The target is a coenzyme Q-binding protein COQ10 START domain-containing protein. Its site spans helices, strands and the loops between them, and offers a mix of nonpolar side chains, polar groups and exposed backbone.

Target sequence: MEDVSSSLVETVDVEAPVEVTWALWSDVTRWPQFLSHVQKVAVIDDRTFSWWLALPGADKVFTAELTELVPQERIAWRTMGGVEHAGVVTFHHTGAATSRVALQIEYHPQGFVEHLGALTNLDSALANYDLGEFQRMAEEAVGTD

Starting minibinder, 63 residues with three helices: LKPPMSPEKAERFVDALLKDIPDPARRAEARRRIAALVDRVGPHNLSRAENFSEAESILIELQ

This is the structural model for those sequences.
């Protein structure tokens, strides 16, 4: 039986400078506000947090580590134990008041998720939706500053 | 903590799920079934794991 890994990449153009979009993403406690699968985040230390994920079949809690944190360029993380989940967000300056944000997520099926490679289109639609919700949040933040 | 889903956010969520169903008849049926789910659980509860999974199951069936 093949080991199935799933990954997706979605992008959004945001009417907010890269300083704003990076600042919002770099605060992991805000992730429940715009990421559909993230129910709760609890910070453990400067690179480690627990998060509760609403995944197909069941909610799961994981410890995650920020593996990269490069201001205004890149945030990367991975889960520890259980389901292998890793992600990276990249930030691209596109203008003085605009930026592009790309989200790449990798799922490695182990245990709880017995979706053996089945749901790529839905995962992409959800990531696109999440980036749309992030876009709205970031543009509202600029409008109030 | 995750904020409740507003009616406007719920509509955008449904639209995002349906955009990749090319057949108009299947898309209309999927919208009808997801709307019934929303009526049953409330738009503010769509993000809960069990309701999210039910929405996914509808889309798998109708893609």
């Amino acid at each position: 039986m093949e080991d199935v890994s799933s990954s997706l990449v979605e992008t959004v153009d945001v009417e907010a400078p890269v300083e704003v979009t990076w600042a919002l993403w770099s605060d992991v406690t805000r992730w429940p506000q715009f990421l559909s699968h993230v129910q709760k985040v609890a910070v453990i230390d400067d690179r480690t947090f627990s998060w509760w994920l609403a995944l197909p079949g069941a909610d799961k809690v994981f410890t995650a580590e920020l593996t990269e944190l490069v201001p205004q360029e890149r945030i990367a993380w991975r889960t520890m134990g259980g389901v292998e989940h890793a992600g990276v967000v990249t930030f691209h300056h596109t203008g003085a008041a605009t930026s592009r944000v790309a989200l790449q997520i990798e799922y490695h099926p182990q245990g709880f998720v017995e979706h053996l490679g089945a749901l790529t289109n839905l995962d992409s639609a959800l990531a696109n939706y999440d980036l749309g919700e992030f876009q709205r949040m970031a543009e509202e933040a600029v409008g109030t500053d | 903590l995750k904020p409740p889903m507003s009616p406007e956010k719920a509509e955008r969520f449904v639209d995002a799920l349906l955009k990749d169903i090319p057949d108009p008849a299947r898309r209309a049926e999927a919208r009808r079934r997801i709307a019934a789910l929303v009526d049953r659980v409330g738009p503010h509860n769509l993000s809960r794991a069990e309701n999210f999974s039910e929405a996914e199951s509808i889309l798998i069936e109708l893609q």

One part of the site is the target's stretch from Pro32 to Gln39, and another runs from Ala54 to Asp59. A helical surface adds Leu122, Ala125, Leu126 and Tyr129, followed by the charged Glu133 and Arg136. All structures here are modeled, so every effect on binding is a prediction rather than a measurement. Mutations always refer to the binder, and each variant is compared with the parent sequence, the best design up to that point.

The first variant, L1T with K2N, is predicted to impair binding. Small polar side chains replace a hydrophobic one and a positive charge in the binder's N-terminal loop. Neither the starting design nor the variant can be placed reliably on the target, so contacts cannot explain the difference. The starting design remains the parent sequence.

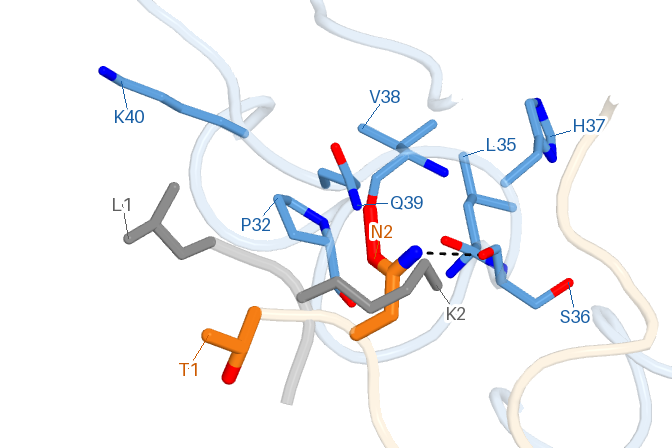
K2N and L1T near target Pro32 and Leu35 to Lys40, with old side chains gray, new ones orange and target residues blue. Each close-up shows one of several predicted models, with close polar atoms joined by dashes; the text follows the consensus of the predictions, so the two can differ.

L17Y with A49V is also predicted to impair binding. Helix 1 gains a bulky aromatic ring, and helix 3 gains a beta-branched valine, which suits a helix less well than alanine. The binder's position stays uncertain, and neither mutation is kept.

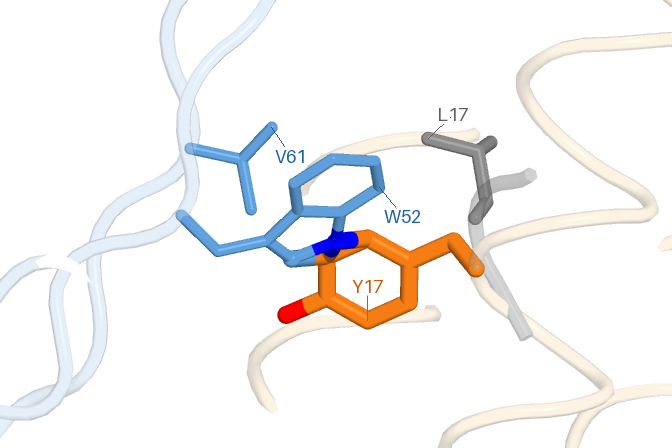
L17Y near target Trp52 and Val61, with the parent overlaid on the variant's pose.

Combining R12G and E56G is predicted to impair binding. Charged side chains disappear from helices 1 and 3. There is no dependable interface to inspect, but glycine makes the backbone more flexible and may loosen both helices. The parent sequence stands.

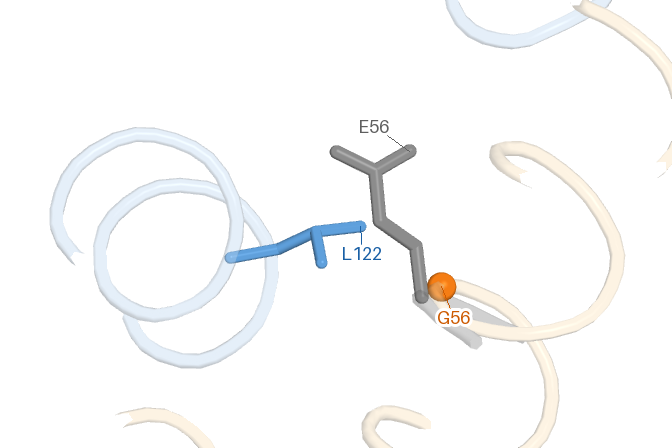
E56G beside target Leu122, with the parent overlaid on the variant's pose.

For L17S with A49L, the prediction is impaired binding. A leucine in helix 1 becomes small and polar, while an alanine in helix 3 grows into a larger hydrophobic residue. The model settles on no clear arrangement that would show which matters, and both are dropped.

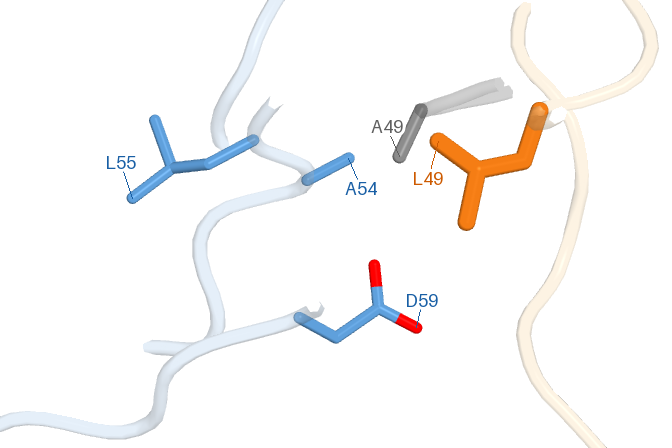
A49L with target Ala54, Leu55 and Asp59.

P3Q and F13E together are predicted to impair binding. The N-terminal loop loses a rigid proline, and helix 1 trades an aromatic ring for a negative charge. Charge can be costly where a hydrophobic group once sat, although the docking is too uncertain to confirm that here. Neither is retained.

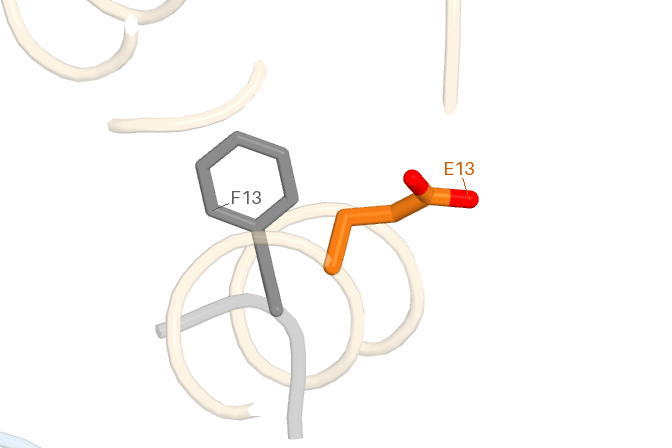
F13E, with the parent overlaid on the variant's pose and no target residue close enough to draw.

The variant carrying K2V and Q63T is predicted to impair binding. It puts short, beta-branched side chains in the loops at both ends of the binder and removes the charge of Lys2. No trustworthy contacts emerge, and the parent sequence is unchanged.

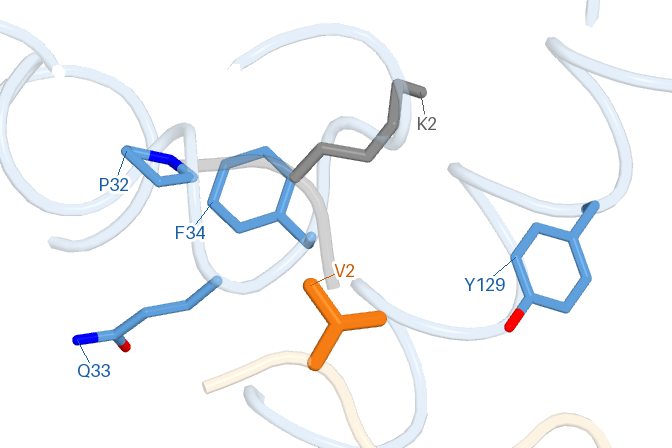
K2V near target Pro32, Gln33, Phe34 and Tyr129, with the parent superimposed on the variant.

K9R paired with L17A is predicted to impair binding. Both lie in helix 1, where the first preserves a positive charge and the second trims leucine to a methyl group. The trimming is chemically the larger change, but an unresolved complex gives no grounds for blaming it alone. The pair is set aside.

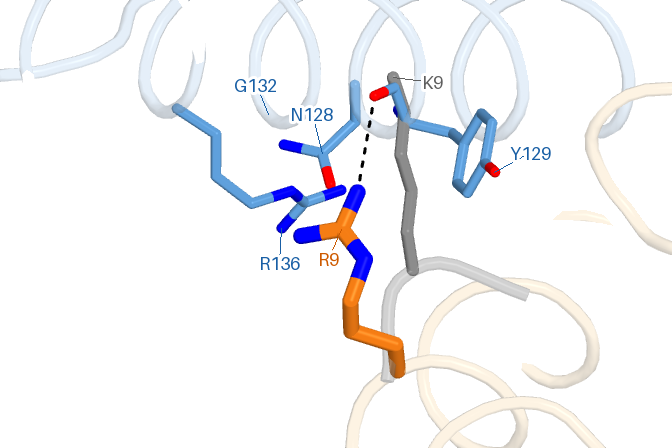
K9R near target Asn128, Tyr129 and Arg136, with the parent superimposed on the variant.

With L17F and K19G, binding is predicted to be impaired. Position 17 stays hydrophobic but becomes aromatic, and a glycine near the end of helix 1 may encourage fraying. How the binder meets the target remains unclear, and neither mutation goes forward.

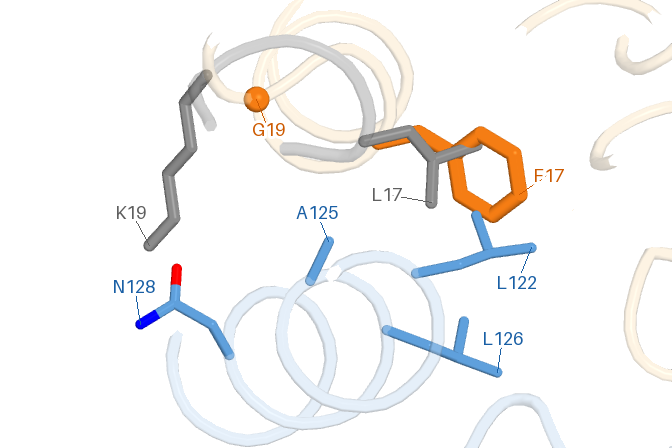
L17F and K19G with target Leu122, Ala125, Leu126 and Asn128.

K2R plus A36E is predicted to impair binding. Arginine keeps the N-terminal loop's charge but spreads it over a broader, flat group, while glutamate adds a negative charge to helix 2. Without a credible placement the cause is unknown, and the parent sequence stays.

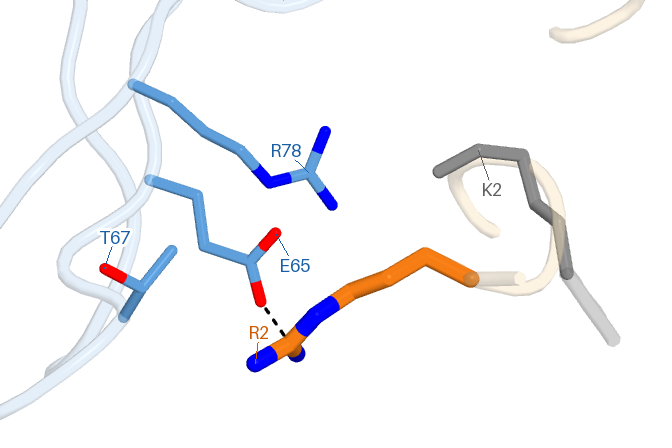
K2R near target Glu65, Thr67 and Arg78, with the parent overlaid on the variant's pose.

Introducing K9M and F13M is predicted to impair binding. Flexible, nonpolar methionines replace a charge and a ring on successive turns of helix 1. They produce no well-defined interface, and both are discarded.

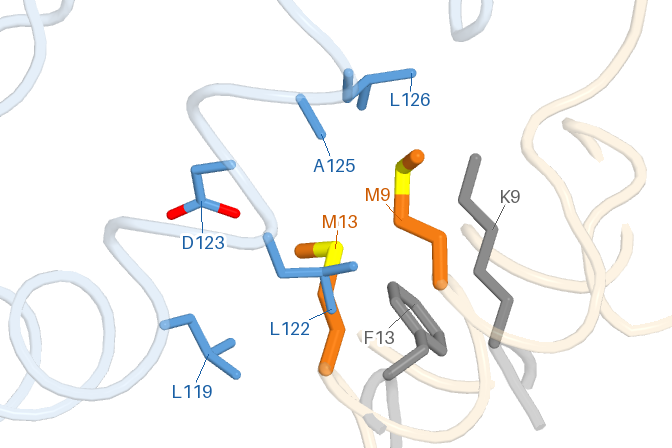
F13M and K9M near target Leu119, Leu122 and Leu126, with the parent superimposed on the variant.

For A16G with E56M, impaired binding is predicted. Helix 1 loses a helix-favoring alanine, and helix 3 exchanges a carboxylate for a nonpolar chain. Removing the charge at binder position 56 does not, in this combination, give a reliable docking. The parent sequence is retained.

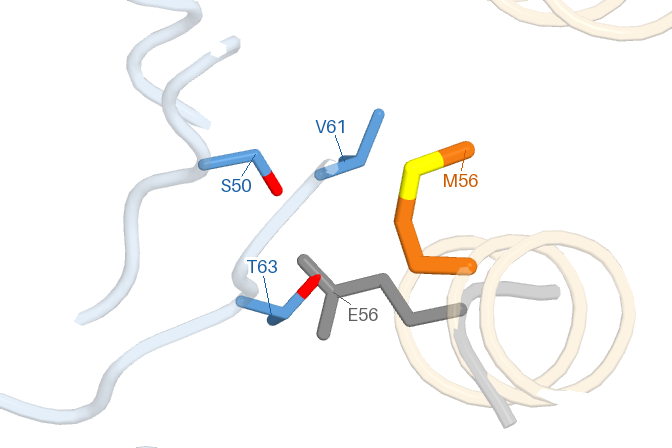
E56M near target Ser50, Val61 and Thr63, with the parent overlaid on the variant's pose.

R12T together with D20Y is predicted to impair binding. A long, positive side chain in helix 1 becomes short and branched, and an acidic residue in the following loop becomes aromatic. The complex is again too uncertain to interpret, and neither is adopted.

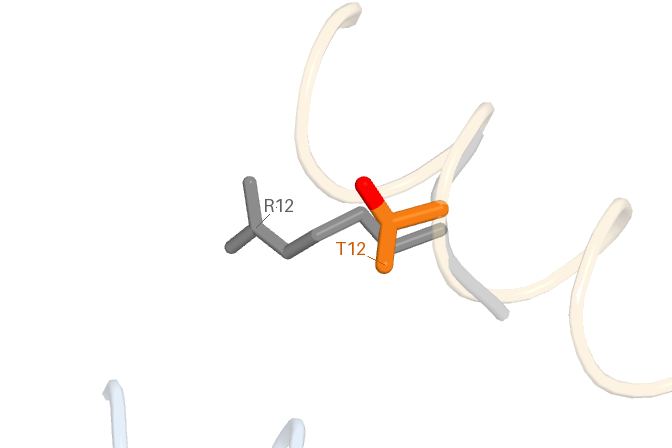
R12T, with the parent superimposed on the variant and no target residue within drawing range.

The pair R12E and I60E is predicted to impair binding. It reverses a charge in helix 1 and turns a hydrophobic position in helix 3 acidic, making the binder considerably more negative. No dependable contacts account for the result, and the starting design is still the parent sequence.

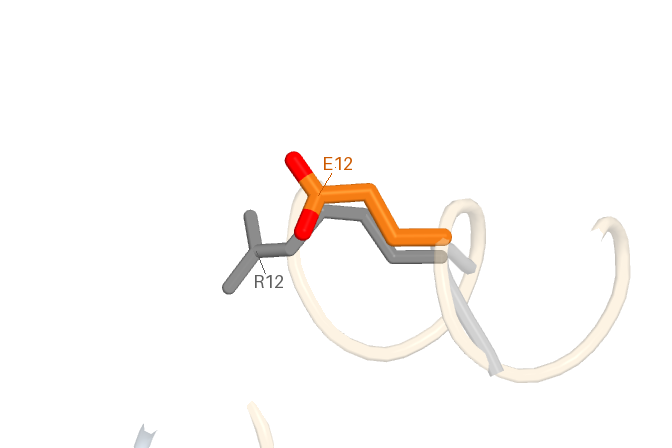
R12E, with the parent overlaid on the variant's pose and no target residue near enough to show.

F13L with E56Q is predicted to improve binding greatly. Where the parent had no defined position, this variant sits convincingly on the target. In helix 1, Leu13 rests against the ring of target Tyr129. In helix 3, Gln56 hydrogen bonds to target His37 and the backbone of target Ala54, while lying against the target's Leu55, Pro56 and Leu122.

Glutamine has nearly the shape of glutamate, but it is neutral and can donate hydrogen bonds as well as accept them. That plausibly suits a spot where polar partners sit among nonpolar side chains, and neither the glycine nor the methionine tried earlier offers such bonds. Leucine may likewise fit beside target Tyr129 better than phenylalanine does. The mutations arrive together, so neither earns the credit alone, and both enter the parent sequence.

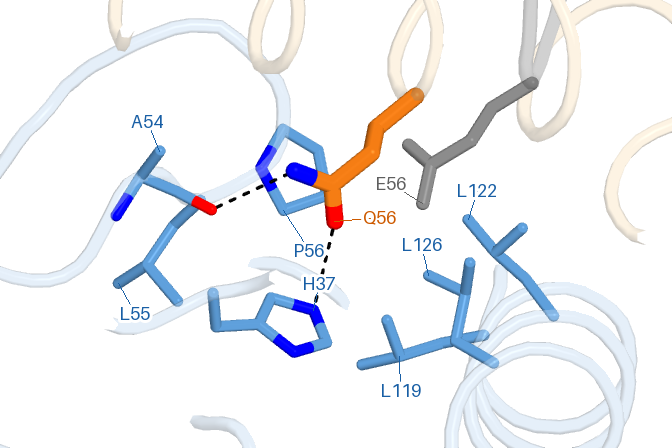
E56Q among target His37, Ala54, Leu55, Pro56, Leu122 and Leu126.

S47N with L59V is predicted to improve binding by a large margin. In the loop before helix 3, Asn47 makes the same backbone hydrogen bond to target Gln39 that serine made. Within helix 3, the smaller Val59 touches target Leu122 just as leucine did.

The differences appear elsewhere. Binder Lys19 now meets target Ala125, and binder Gln56 reaches target Leu126, while binder Lys2 gives up a backbone-to-backbone hydrogen bond with target Gln39. The binder may be settling more closely against the target's helical surface, but the contacts at the mutated positions do not themselves explain the gain. Both mutations are carried forward.

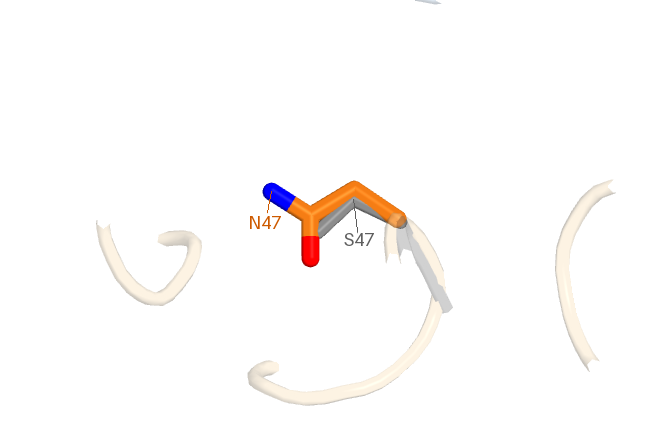
S47N, with no target residue close enough to draw.

Q56W with I60W is predicted to impair binding severely. Both sit in helix 3. Trp56 still touches the target's Pro56, Leu122 and Leu126 and also leans on its His37 and Leu55, but glutamine's hydrogen bonds to His37 and the Ala54 backbone are gone. Binder Ile60 lay against target Pro56 and Leu122, whereas Trp60 meets target His115 and Thr120 instead. The contact between binder Lys19 and target Ala125 also disappears. The large rings probably disturb a close fit, and their added nonpolar surface does not seem to repay the lost bonds. Neither is kept.

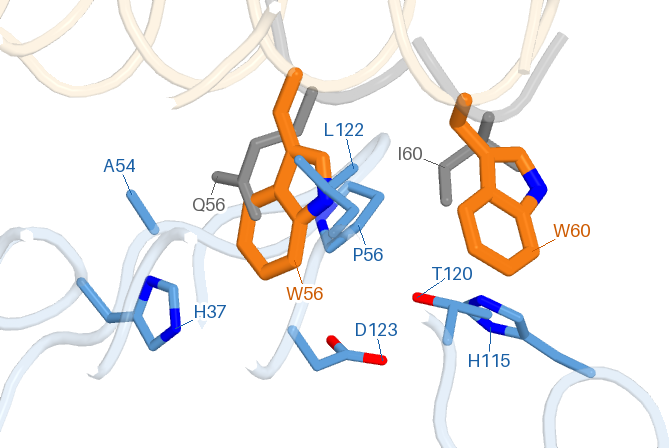
Q56W and I60W with target His37, Ala54, Pro56, His115, Thr120 and Leu122.

For K2D with I60Y, the prediction is sharply impaired binding. In the parent sequence, Lys2 hydrogen bonds to the target backbone at Pro32, Leu35 and Val38 and lies along target Pro32, Ser36 and Gln39, while Ile60 covers target Pro56 and Leu122. The variant can no longer be placed with confidence. Lysine's long, positive side chain is well suited to backbone carbonyl oxygens, to which a short, negative aspartate side chain cannot donate. Tyrosine may also be too bulky for isoleucine's place. Either or both could be responsible, and the parent sequence stands.

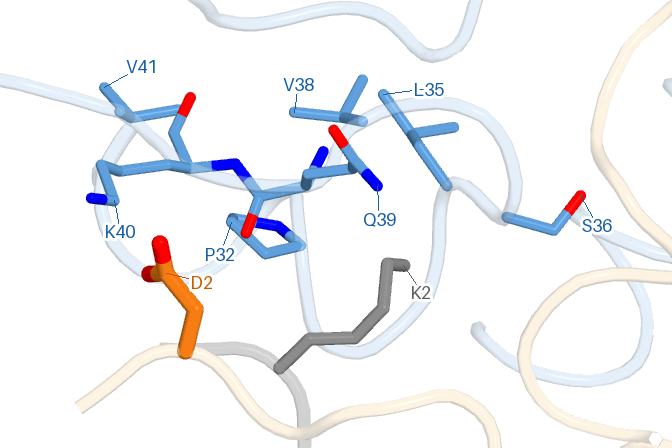
K2D with target Pro32, Leu35, Ser36, Val38 and Gln39.

L13F with Q56H is predicted to impair binding. The restored Phe13 in helix 1 keeps leucine's contact with target Tyr129 and adds target Leu126. His56 in helix 3 stays against target Pro56 and Leu122, but lacks glutamine's contact with Leu126 and its hydrogen bonds to His37 and the Ala54 backbone. Binder Ile60 also loses touch with target Pro56. Histidine is polar, yet its rigid ring may be unable to put donors and acceptors where the flexible amide does. A cost from phenylalanine cannot be excluded, and both mutations are dropped.

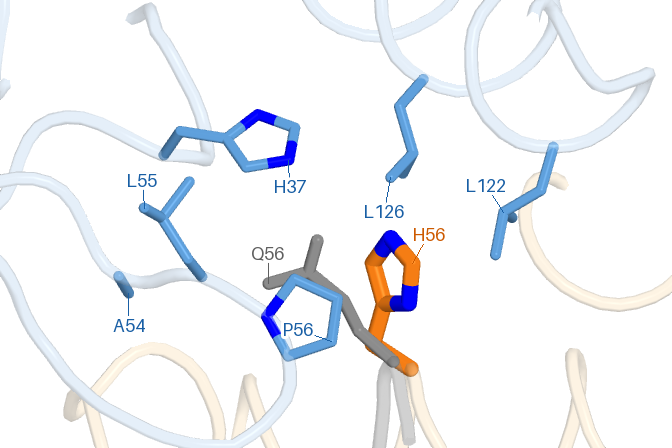
Q56H among target His37, Ala54, Leu55, Pro56, Leu122 and Leu126.

The best design overall carries F13L, S47N, E56Q and L59V. It is predicted to bind far better than the starting design, and its modeled interface is well defined.

Final sequence: LKPPMSPEKAERLVDALLKDIPDPARRAEARRRIAALVDRVGPHNLNRAENFSEAQSIVIELQ

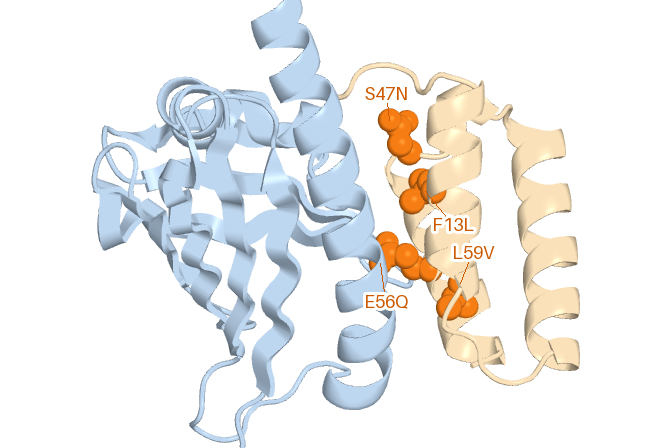
The whole final complex, with the target pale blue, the binder pale orange and the side chains that differ from the start as orange spheres.

The predictions favor a binder whose helix 3 combines hydrogen bonding with a close nonpolar fit. At binder position 56 they favor a neutral glutamine, which bonds to target His37 and the Ala54 backbone while nestling against the target's Pro56, Leu122 and Leu126. Compact aliphatic side chains, Val59 and Ile60, cover target Leu122, and the binder's aromatic Phe52 spans target Ser36, His37, Ala54 and Leu126. Binder Ser53 and Ser57 bond to the target backbone at Leu55 and Gly57, and the backbones of binder Asn47 and Ala49 hold target Gln39.

On helix 1, the favored residues are modest and nonpolar: Leu13 and Ala16 against target Tyr129, and Leu17 against target Leu126. Long basic side chains flank them, with Arg12 forming a salt bridge to target Glu133 despite the target's nearby Arg136, Lys9 touching that same glutamate, and Lys19 meeting target Ala125. In the N-terminal loop, the predictions favor lysine at position 2 to reach the target's exposed backbone.

They disfavor variants with aromatic rings at binder positions 56 and 60, acidic residues at 2, 12, 13 or 60, glycines in the helices, or replacements for Leu17. Because every variant changes two residues, these preferences are inferences from paired mutations and modeled contacts. Together they point to side chains sized to fit the target's nonpolar surface while preserving hydrogen bonds to its loops and strands.